# Designing a minibinder against ribosomal protein uS15

The target is uS15, a protein of the bacterial small ribosomal subunit. Its site is a mostly helical surface where arginines and lysines surround exposed hydrophobic side chains.

Target sequence: MKRDQKKKIISSHGRHTKDTGSPEVQIAILSNRIESLSAHMKDHPKDEHSKRGLLGIVSKRRKLLNYMRTKKKEAYEVLINKLGIRK

Starting binder, 92 residues: DGESDEEIVSELLELIEELLEDLKNGEISAEEALEEVIELVEVIFIIAKGNKELLEKVAESIMDIYDKNKNPEVKAIIAVAYKSIIEEIKKQ

Predicted starting complex, target first:
């Protein structure tokens, strides 16, 4: 992820411009990484390293989503609507 | 290689089963579970691109999950996933 794109994602999903480590921001960053890696793999379907990376990112994002759903339900619902992450 | 792809797909199927268990336990809604299952299925398509045999094994695994589950919401979500997998197989 490029530095400028990361700042844009943080601004739109964090409560404050300094909120760079929140679960909401991490999920948004991971969602962007899933899209980028998925697009990469369409051109490189035999890239075994990227396949393992994609599994890892998806697993991590799911764990963070589960955390928010159980601990931060209201923020979770705002996040999934704001990002276009399927509810 | 194909064996490595099969391992990755097996882990993705395990995540789908965990999601469906969360639905059965009331921890997530059917709408949330469907959306997450669809995302995981799309990841499976990326991993198994060009590997029709692996996708056919996935379809078999999904049908086994369908047959094991009695919860109507779980079965409905699995049916949607199965249809999507069959359509993807036809594209291969």
């Amino acid at each position: 992820m490029k530095r400028d794109q990361k700042k844009k994602i943080i601004s739109s999903h964090g409560r404050h411009t300094k909120d760079t480590g929140s679960p909401e921001v991490q999920i948004a960053i991971l969602s962007n990484r899933i899209e980028s890696l998925s697009a990469h793999m369409k051109d490189h379907p035999k890239d075994e390293h990227s396949k393992r990376g994609l599994l890892g990112i998806v697993s991590k994002r799911r764990k963070l989503l589960n955390y928010m759903r159980t601990k931060k339900k209201e923020a979770y619902e705002v996040l999934i609507n704001k990002l276009g992450i399927r509810k | 290689d194909g064996e490595s792809d099969e391992e990755i797909v097996s882990e993705l199927l395990e995540l789908i089963e965990e999601l469906l268990e969360d639905l059965k336990n009331g921890e997530i809604s059917a709408e949330e579970a469907l959306e997450e299952v669809i995302e995981l299925v799309e990841v499976i398509f990326i991993i198994a691109k060009g590997n029709k045999e692996l996708l056919e094994k996935v379809a078999e695994s999904i049908m086994d999950i369908y047959d094991k589950n009695k919860n109507p919401e779980v079965k409905a979500i699995i049916a949607v996933a199965y249809k999507s997998i069959i359509e993807e197989i036809k594209k291969q």

All structures and effects on binding here come from computer prediction, with nothing measured. Each step mutates the best design so far, called the reference, and is compared with it.

## 1. E27->Y and E32->Y

Binder E27, in a loop, grazes target R69, while E32, in helix 2, grazes target R69, K73, Y76 and K87. With both mutated, the predicted grip loosens. Y27 rests on target R69 and Y32 on I80 and L83, but binder K49 loses its hydrogen bond to the target K42 backbone. Neither tyrosine can be blamed individually.

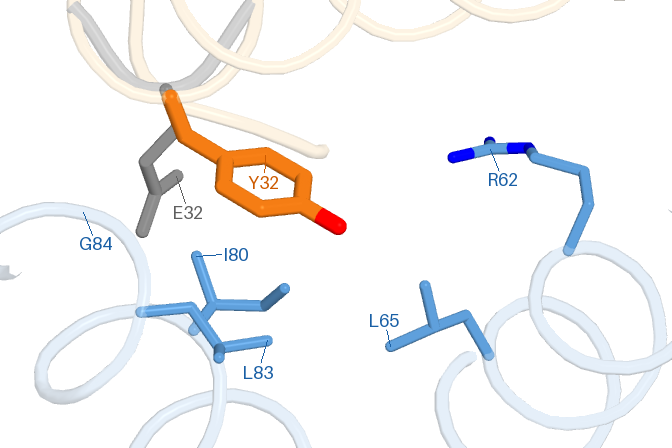
E32->Y near target I80 and L83, with the old binder overlaid on the new pose (old side chain gray, new orange, target residues blue). In every panel, a dashed line is a polar contact in that particular model; the description keeps to bonds found in a majority of the models.

## 2. L15->Q

Binder L15, in helix 1, lightly touches target S59 and R62. After L15->Q, the modelled interface is about as stable as before. Glutamine hydrogen-bonds to target S59, perhaps only repaying the cost of shedding its water.

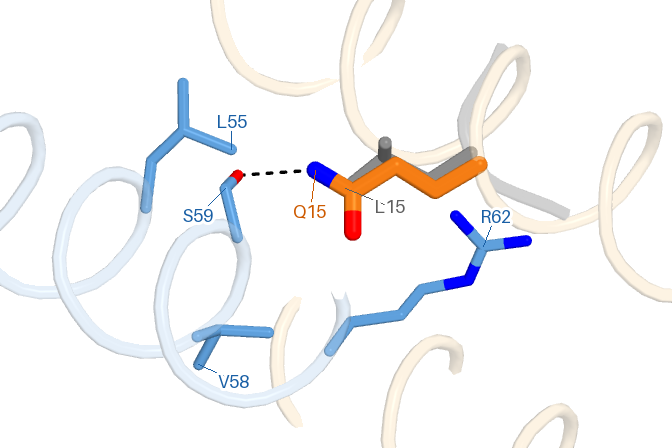
L15->Q beside target L55, V58, S59 and R62.

## 3. E11->R, E32->T and I46->M

In helix 1, binder E11 forms a salt bridge with target R52 and touches L55. In helix 2, E32 is peripheral, while I46 sits against target S38, M41 and L54. Prediction puts this variant far behind the reference, with no reliable pose. Arginine facing target R52 could be repulsive, but the three effects cannot be separated.

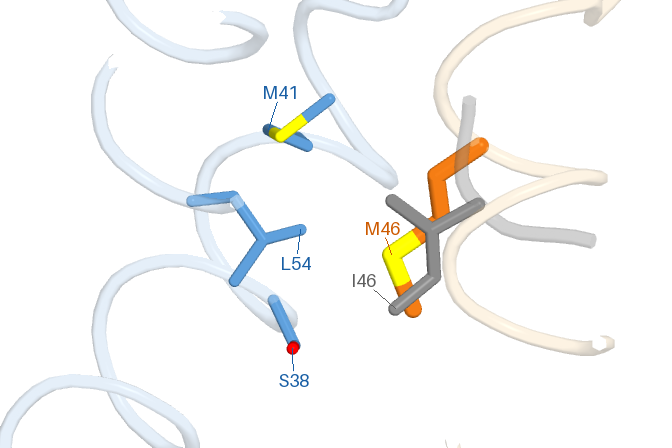
I46->M with target S38, M41 and L54.

## 4. I8->V, E11->I and I46->T

Binder I8, in helix 1, lies against target K51, R52 and L55; E11 pairs with target R52, and I46 covers target M41 and L54. These mutations make the binder much less sticky in the model, and its placement becomes uncertain. Shrinking two hydrophobic side chains while removing a salt bridge probably costs too much.

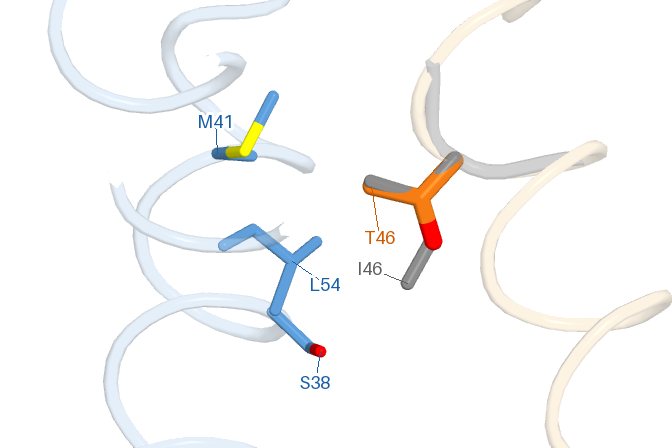
I46->T overlaid on the earlier pose, near target S38, M41 and L54.

## 5. I47->Q

Binder I47, in helix 2, leans on target K51. With I47->Q, the hold is expected to loosen sharply, and no dependable pose emerges. This lone change suggests that the position needs a nonpolar side chain against the lysine's hydrocarbon stem.

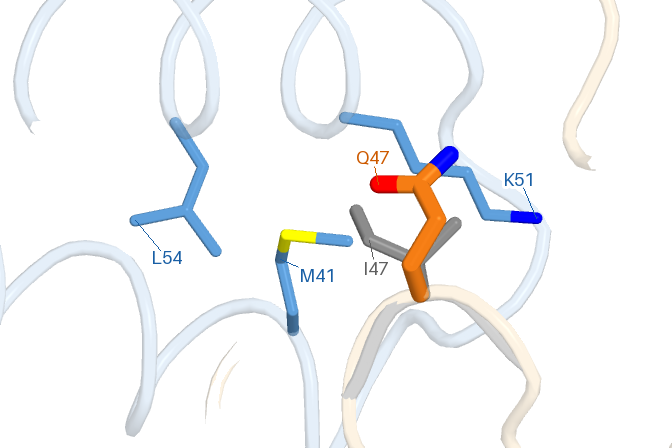
I47->Q overlaid on the earlier pose, near target M41, K51 and L54.

## 6. E39->K

Binder E39, in helix 2, forms a salt bridge with target R61. Incorporating E39->K greatly reduces predicted affinity, leaving the binding mode unresolved. The charge reversal likely turns attraction to the arginine into repulsion.

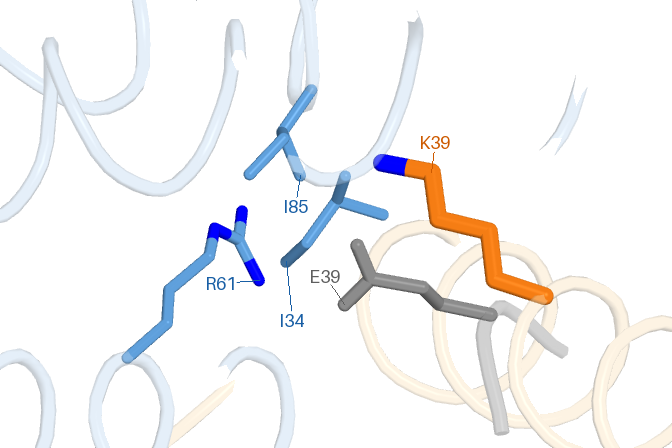
E39->K with target I34, R61 and I85.

## 7. D5->R, D22->L and E36->V

In helix 1, binder D5 pairs with target K51 close to E48, and D22 pairs with target R62. E36, in helix 2, brushes that same arginine. The variant's computed grip is far looser, with no trustworthy pose. Losing three acids and adding an arginine plausibly suits this basic surface poorly.

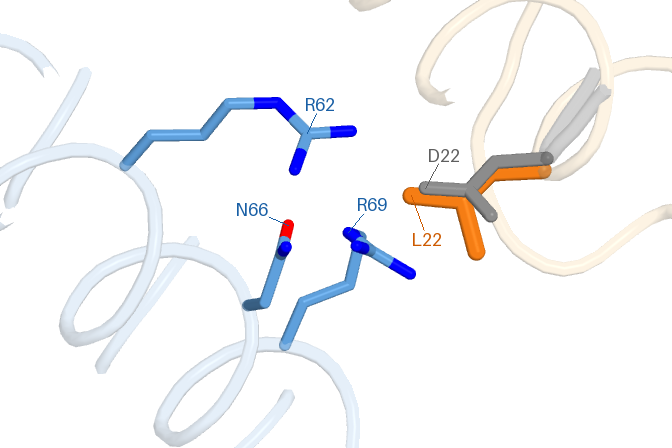
D22->L overlaid on the earlier pose, near target R62, N66 and R69.

## 8. E39->V

This mutation replaces the binder glutamate paired with target R61. The modelled interface is less stable. V39 reaches target I34 and binder L40 meets target V58, but these nonpolar contacts apparently fail to make up for the salt bridge.

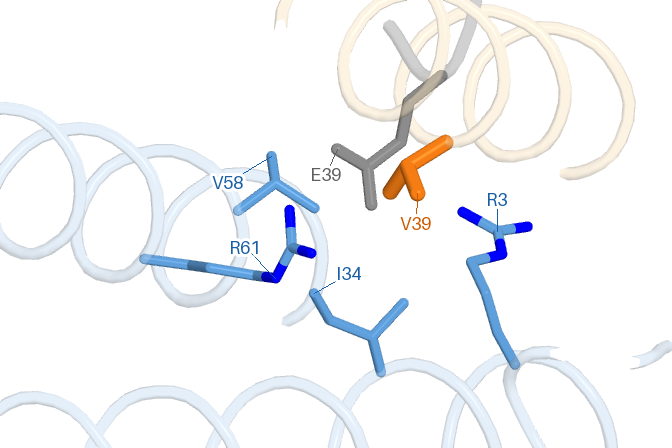
E39->V among target R3, I34, V58 and R61.

## 9. K49->Q

Binder K49, in the loop after helix 2, hydrogen-bonds to the backbone of target K42. K49->Q is a predicted improvement and becomes the reference. Glutamine bonds to the target M41 backbone instead and nestles against P45. It may help by keeping a hydrogen-bond donor while removing positive charge near target K42.

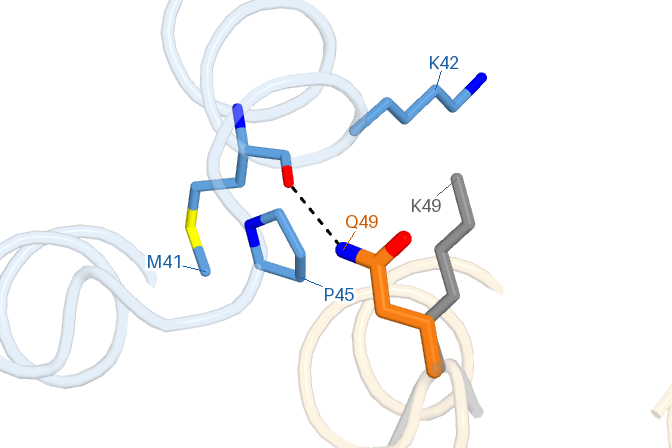
K49->Q beside target M41, K42 and P45.

## 10. L15->Y and Q49->R

Binder L15 skims target L55, V58, S59 and R62, while Q49 engages target M41 and P45. The pair renders the binder far less sticky in the prediction, which settles on no clear pose. Tyrosine may crowd the target helix, or the restored positive charge may be unwelcome.

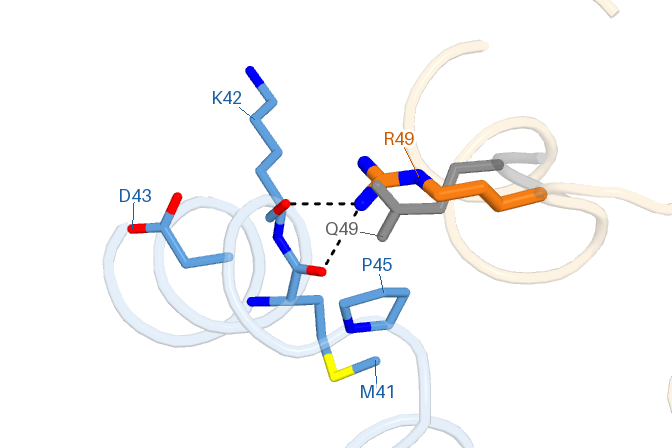
Q49->R near target M41, K42, D43 and P45.

## 11. D5->N

Binder D5 makes a salt bridge with target K51 but also lies near the like-charged target E48. With D5->N, the predicted hold loosens. Asparagine still touches and hydrogen-bonds to target K51, so the ion pair seems worth more than relief from E48.

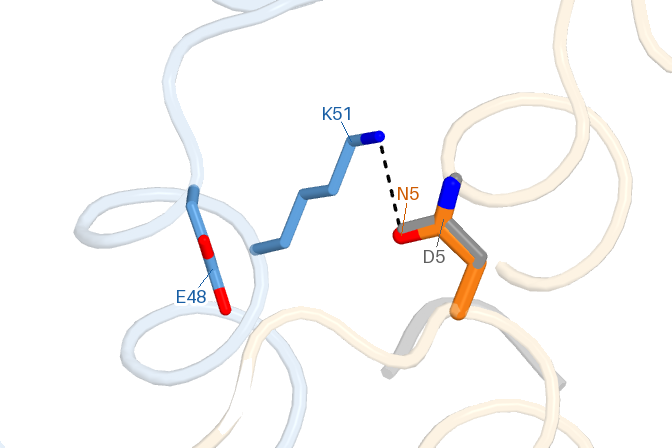
D5->N with target E48 and K51.

## 12. D5->R, L15->Y and E39->A

Binder D5 and E39 pair with target K51 and R61 respectively, and L15 just reaches the target helix around S59. Incorporating all three mutations cuts computed affinity sharply and yields no convincing pose. Removing both salt bridges is a likely cause, though the tyrosine may contribute.

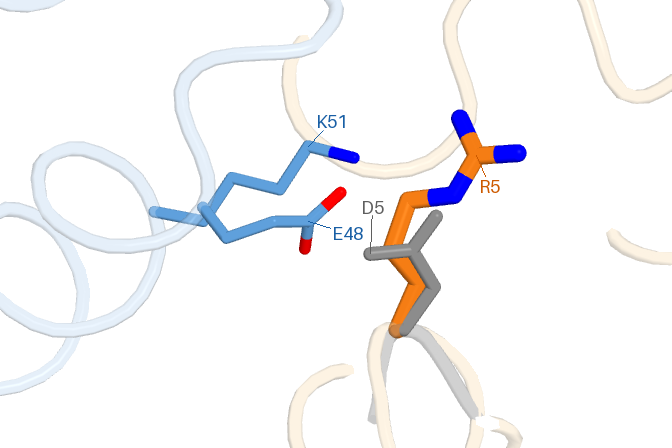
D5->R overlaid on the earlier pose, near target E48 and K51.

## 13. L19->I, E31->K and E32->F

Binder L19, in helix 1, rests on target R62. In helix 2, E31 has no stable partner, and E32 now hydrogen-bonds to target Y76. The predicted grip neither tightens nor loosens, so the reference stays. I19 keeps the contact with target R62, F32 meets target I80 and I85, and K31 touches target R86 and K87. Like charges and lost hydrogen bonds may offset the added packing.

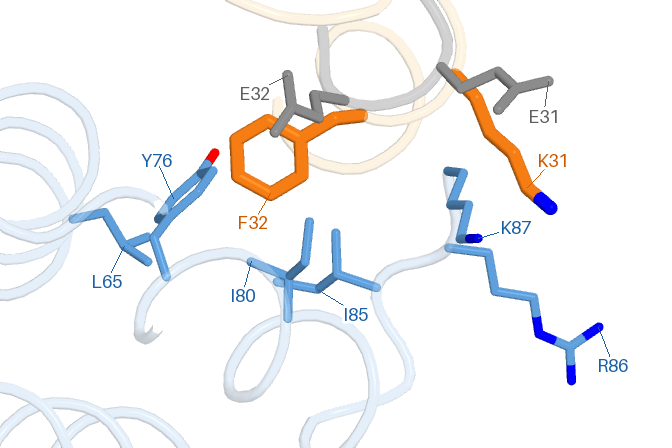
E32->F and E31->K near target Y76, I80, I85, R86 and K87.

## 14. E35->I

Binder E35, in helix 2, touches target I85 and hydrogen-bonds to the R86 backbone. After E35->I, the modelled interface is about equally stable, and the mutation is not kept. Isoleucine lies against both residues. Farther away, binder S4 gains a hydrogen bond to target R52 as E7 and E11 lose their salt bridges to it, so gains and losses may cancel.

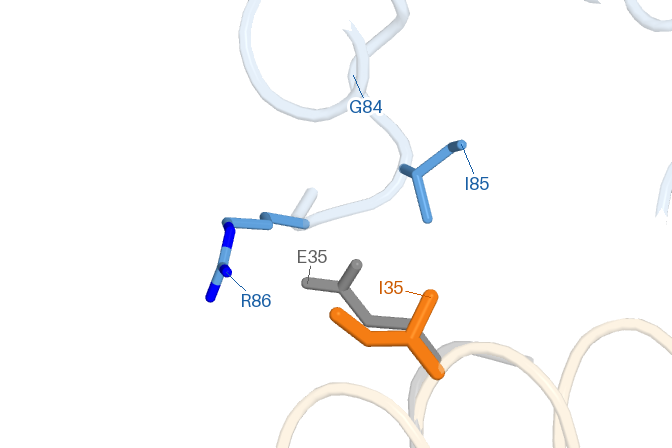
E35->I beside target G84, I85 and R86.

## 15. D22->Q and E39->M

Binder D22 forms salt bridges with target R62 and R69, and E39 with target R61. The double mutant is predicted to improve on the reference and replaces it. Q22 hydrogen-bonds to target N66, while M39 hardly reaches target R61. Binder E36 takes over the salt bridge to that arginine, and binder V43 gains contact with target V58. This handover may explain why E39 is dispensable here, though neither mutation is tested alone.

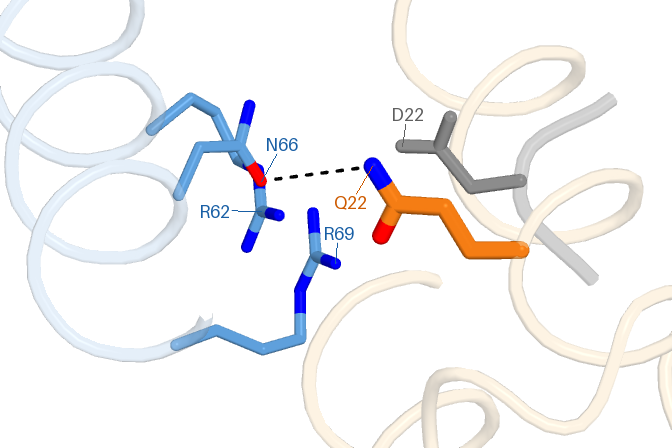
D22->Q with target R62, N66 and R69.

## 16. L15->E and I46->A

Binder L15 now rests on target R62, and I46 on target S38, M41, K42 and L54. These mutations leave the binder much less sticky in the model. E15 only grazes target S59 and R62, and A46 reaches just S38 and M41. Lost hydrophobic packing, notably on target L54, is a plausible cause.

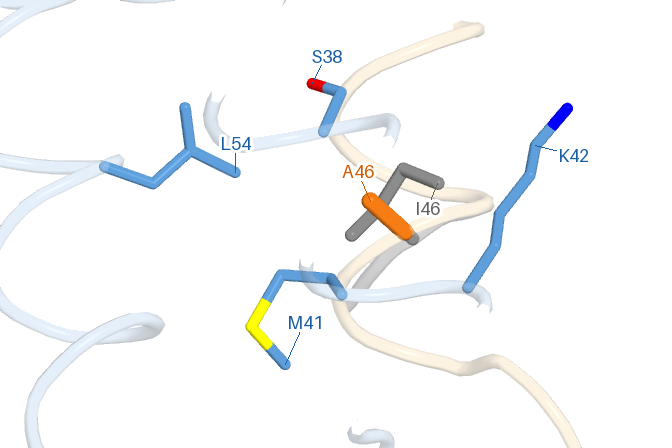
I46->A against target S38, M41, K42 and L54.

## 17. E36->Q

Binder E36 forms salt bridges with target R61 and R62. With E36->Q, the hold is expected to loosen greatly. Glutamine hydrogen-bonds to target R62 and touches L65, and binder E18 regains a salt bridge to R62. Since glutamine and glutamate are similar in size, the missing charge probably accounts for the loss.

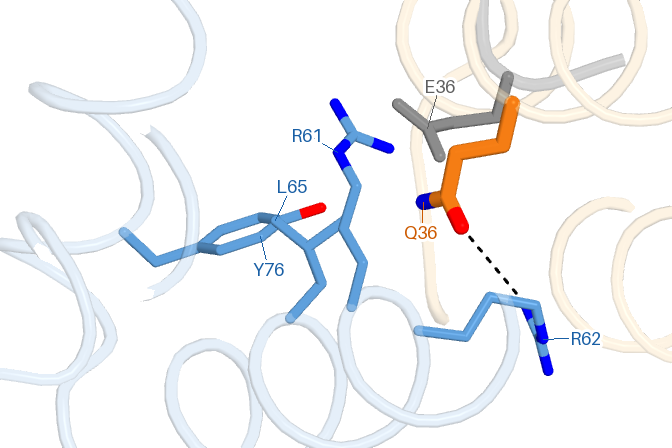
E36->Q among target R61, R62, L65 and Y76.

## 18. E31->K, E32->L and E35->I

Binder E31 lacks a steady contact, E32 lies on target Y76 and I80 near the like-charged E77, and E35 brushes target G84. Incorporating these mutations boosts predicted affinity, and the variant becomes the reference. L32 meets target E77 and I80, I35 also covers I80, and K31 only grazes target N81. Binder E36 gives up target R61 and hydrogen-bonds to Y76. Covering target I80 while removing an acid near E77 probably helps, but credit belongs to the set; E35->I alone was neutral in an earlier reference.

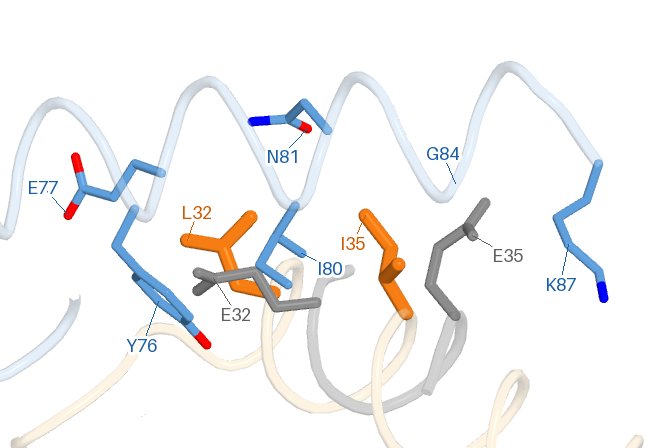
E32->L and E35->I near target Y76, E77, I80, N81 and G84.

## The resulting design

The best design is the step 18 variant, carrying D22->Q, E31->K, E32->L, E35->I, E39->M and K49->Q. It is predicted to bind far better than the starting binder, with a confidently modelled interface.

Final sequence: DGESDEEIVSELLELIEELLEQLKNGEISAKLALIEVIMLVEVIFIIAQGNKELLEKVAESIMDIYDKNKNPEVKAIIAVAYKSIIEEIKKQ

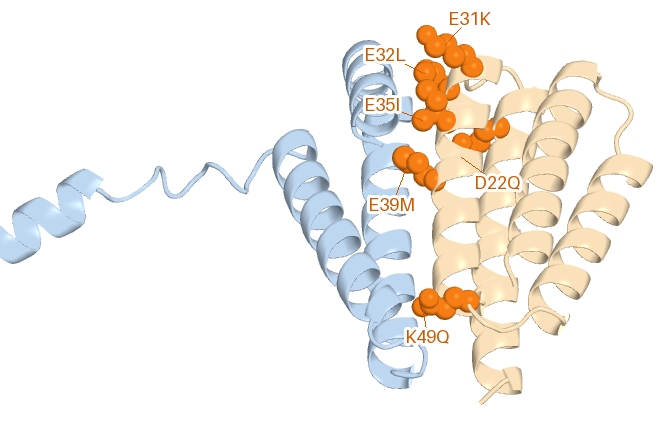
The whole final complex, with the target pale blue, the binder pale orange and side chains that differ from the start as orange spheres.

## What the target wants from a binder

The predictions favor hydrophobic packing flanked by acids. Binder I8 and L12 cover target L55, V43 and I46 cover target L54, and I47 lies along target K51. Farther along the site, binder L32 and I35 cover target I80.

Single mutations support negative charge at binder position 5, facing target K51, and at 36, which finally pairs with target R62. Binder E7 and E11 pair with target R52, E27 with R69, and E42 with K87. Neutral glutamine suits binder position 49, by the target M41 backbone, and is accommodated at 22, by target N66.

The predictions argue against neutralizing binder D5 or E36, putting glutamine at 47, or placing lysine or valine at 39, although methionine there works alongside Q22. Every variant that replaces I46 or puts tyrosine at 15 also fares much worse, though always with other mutations present.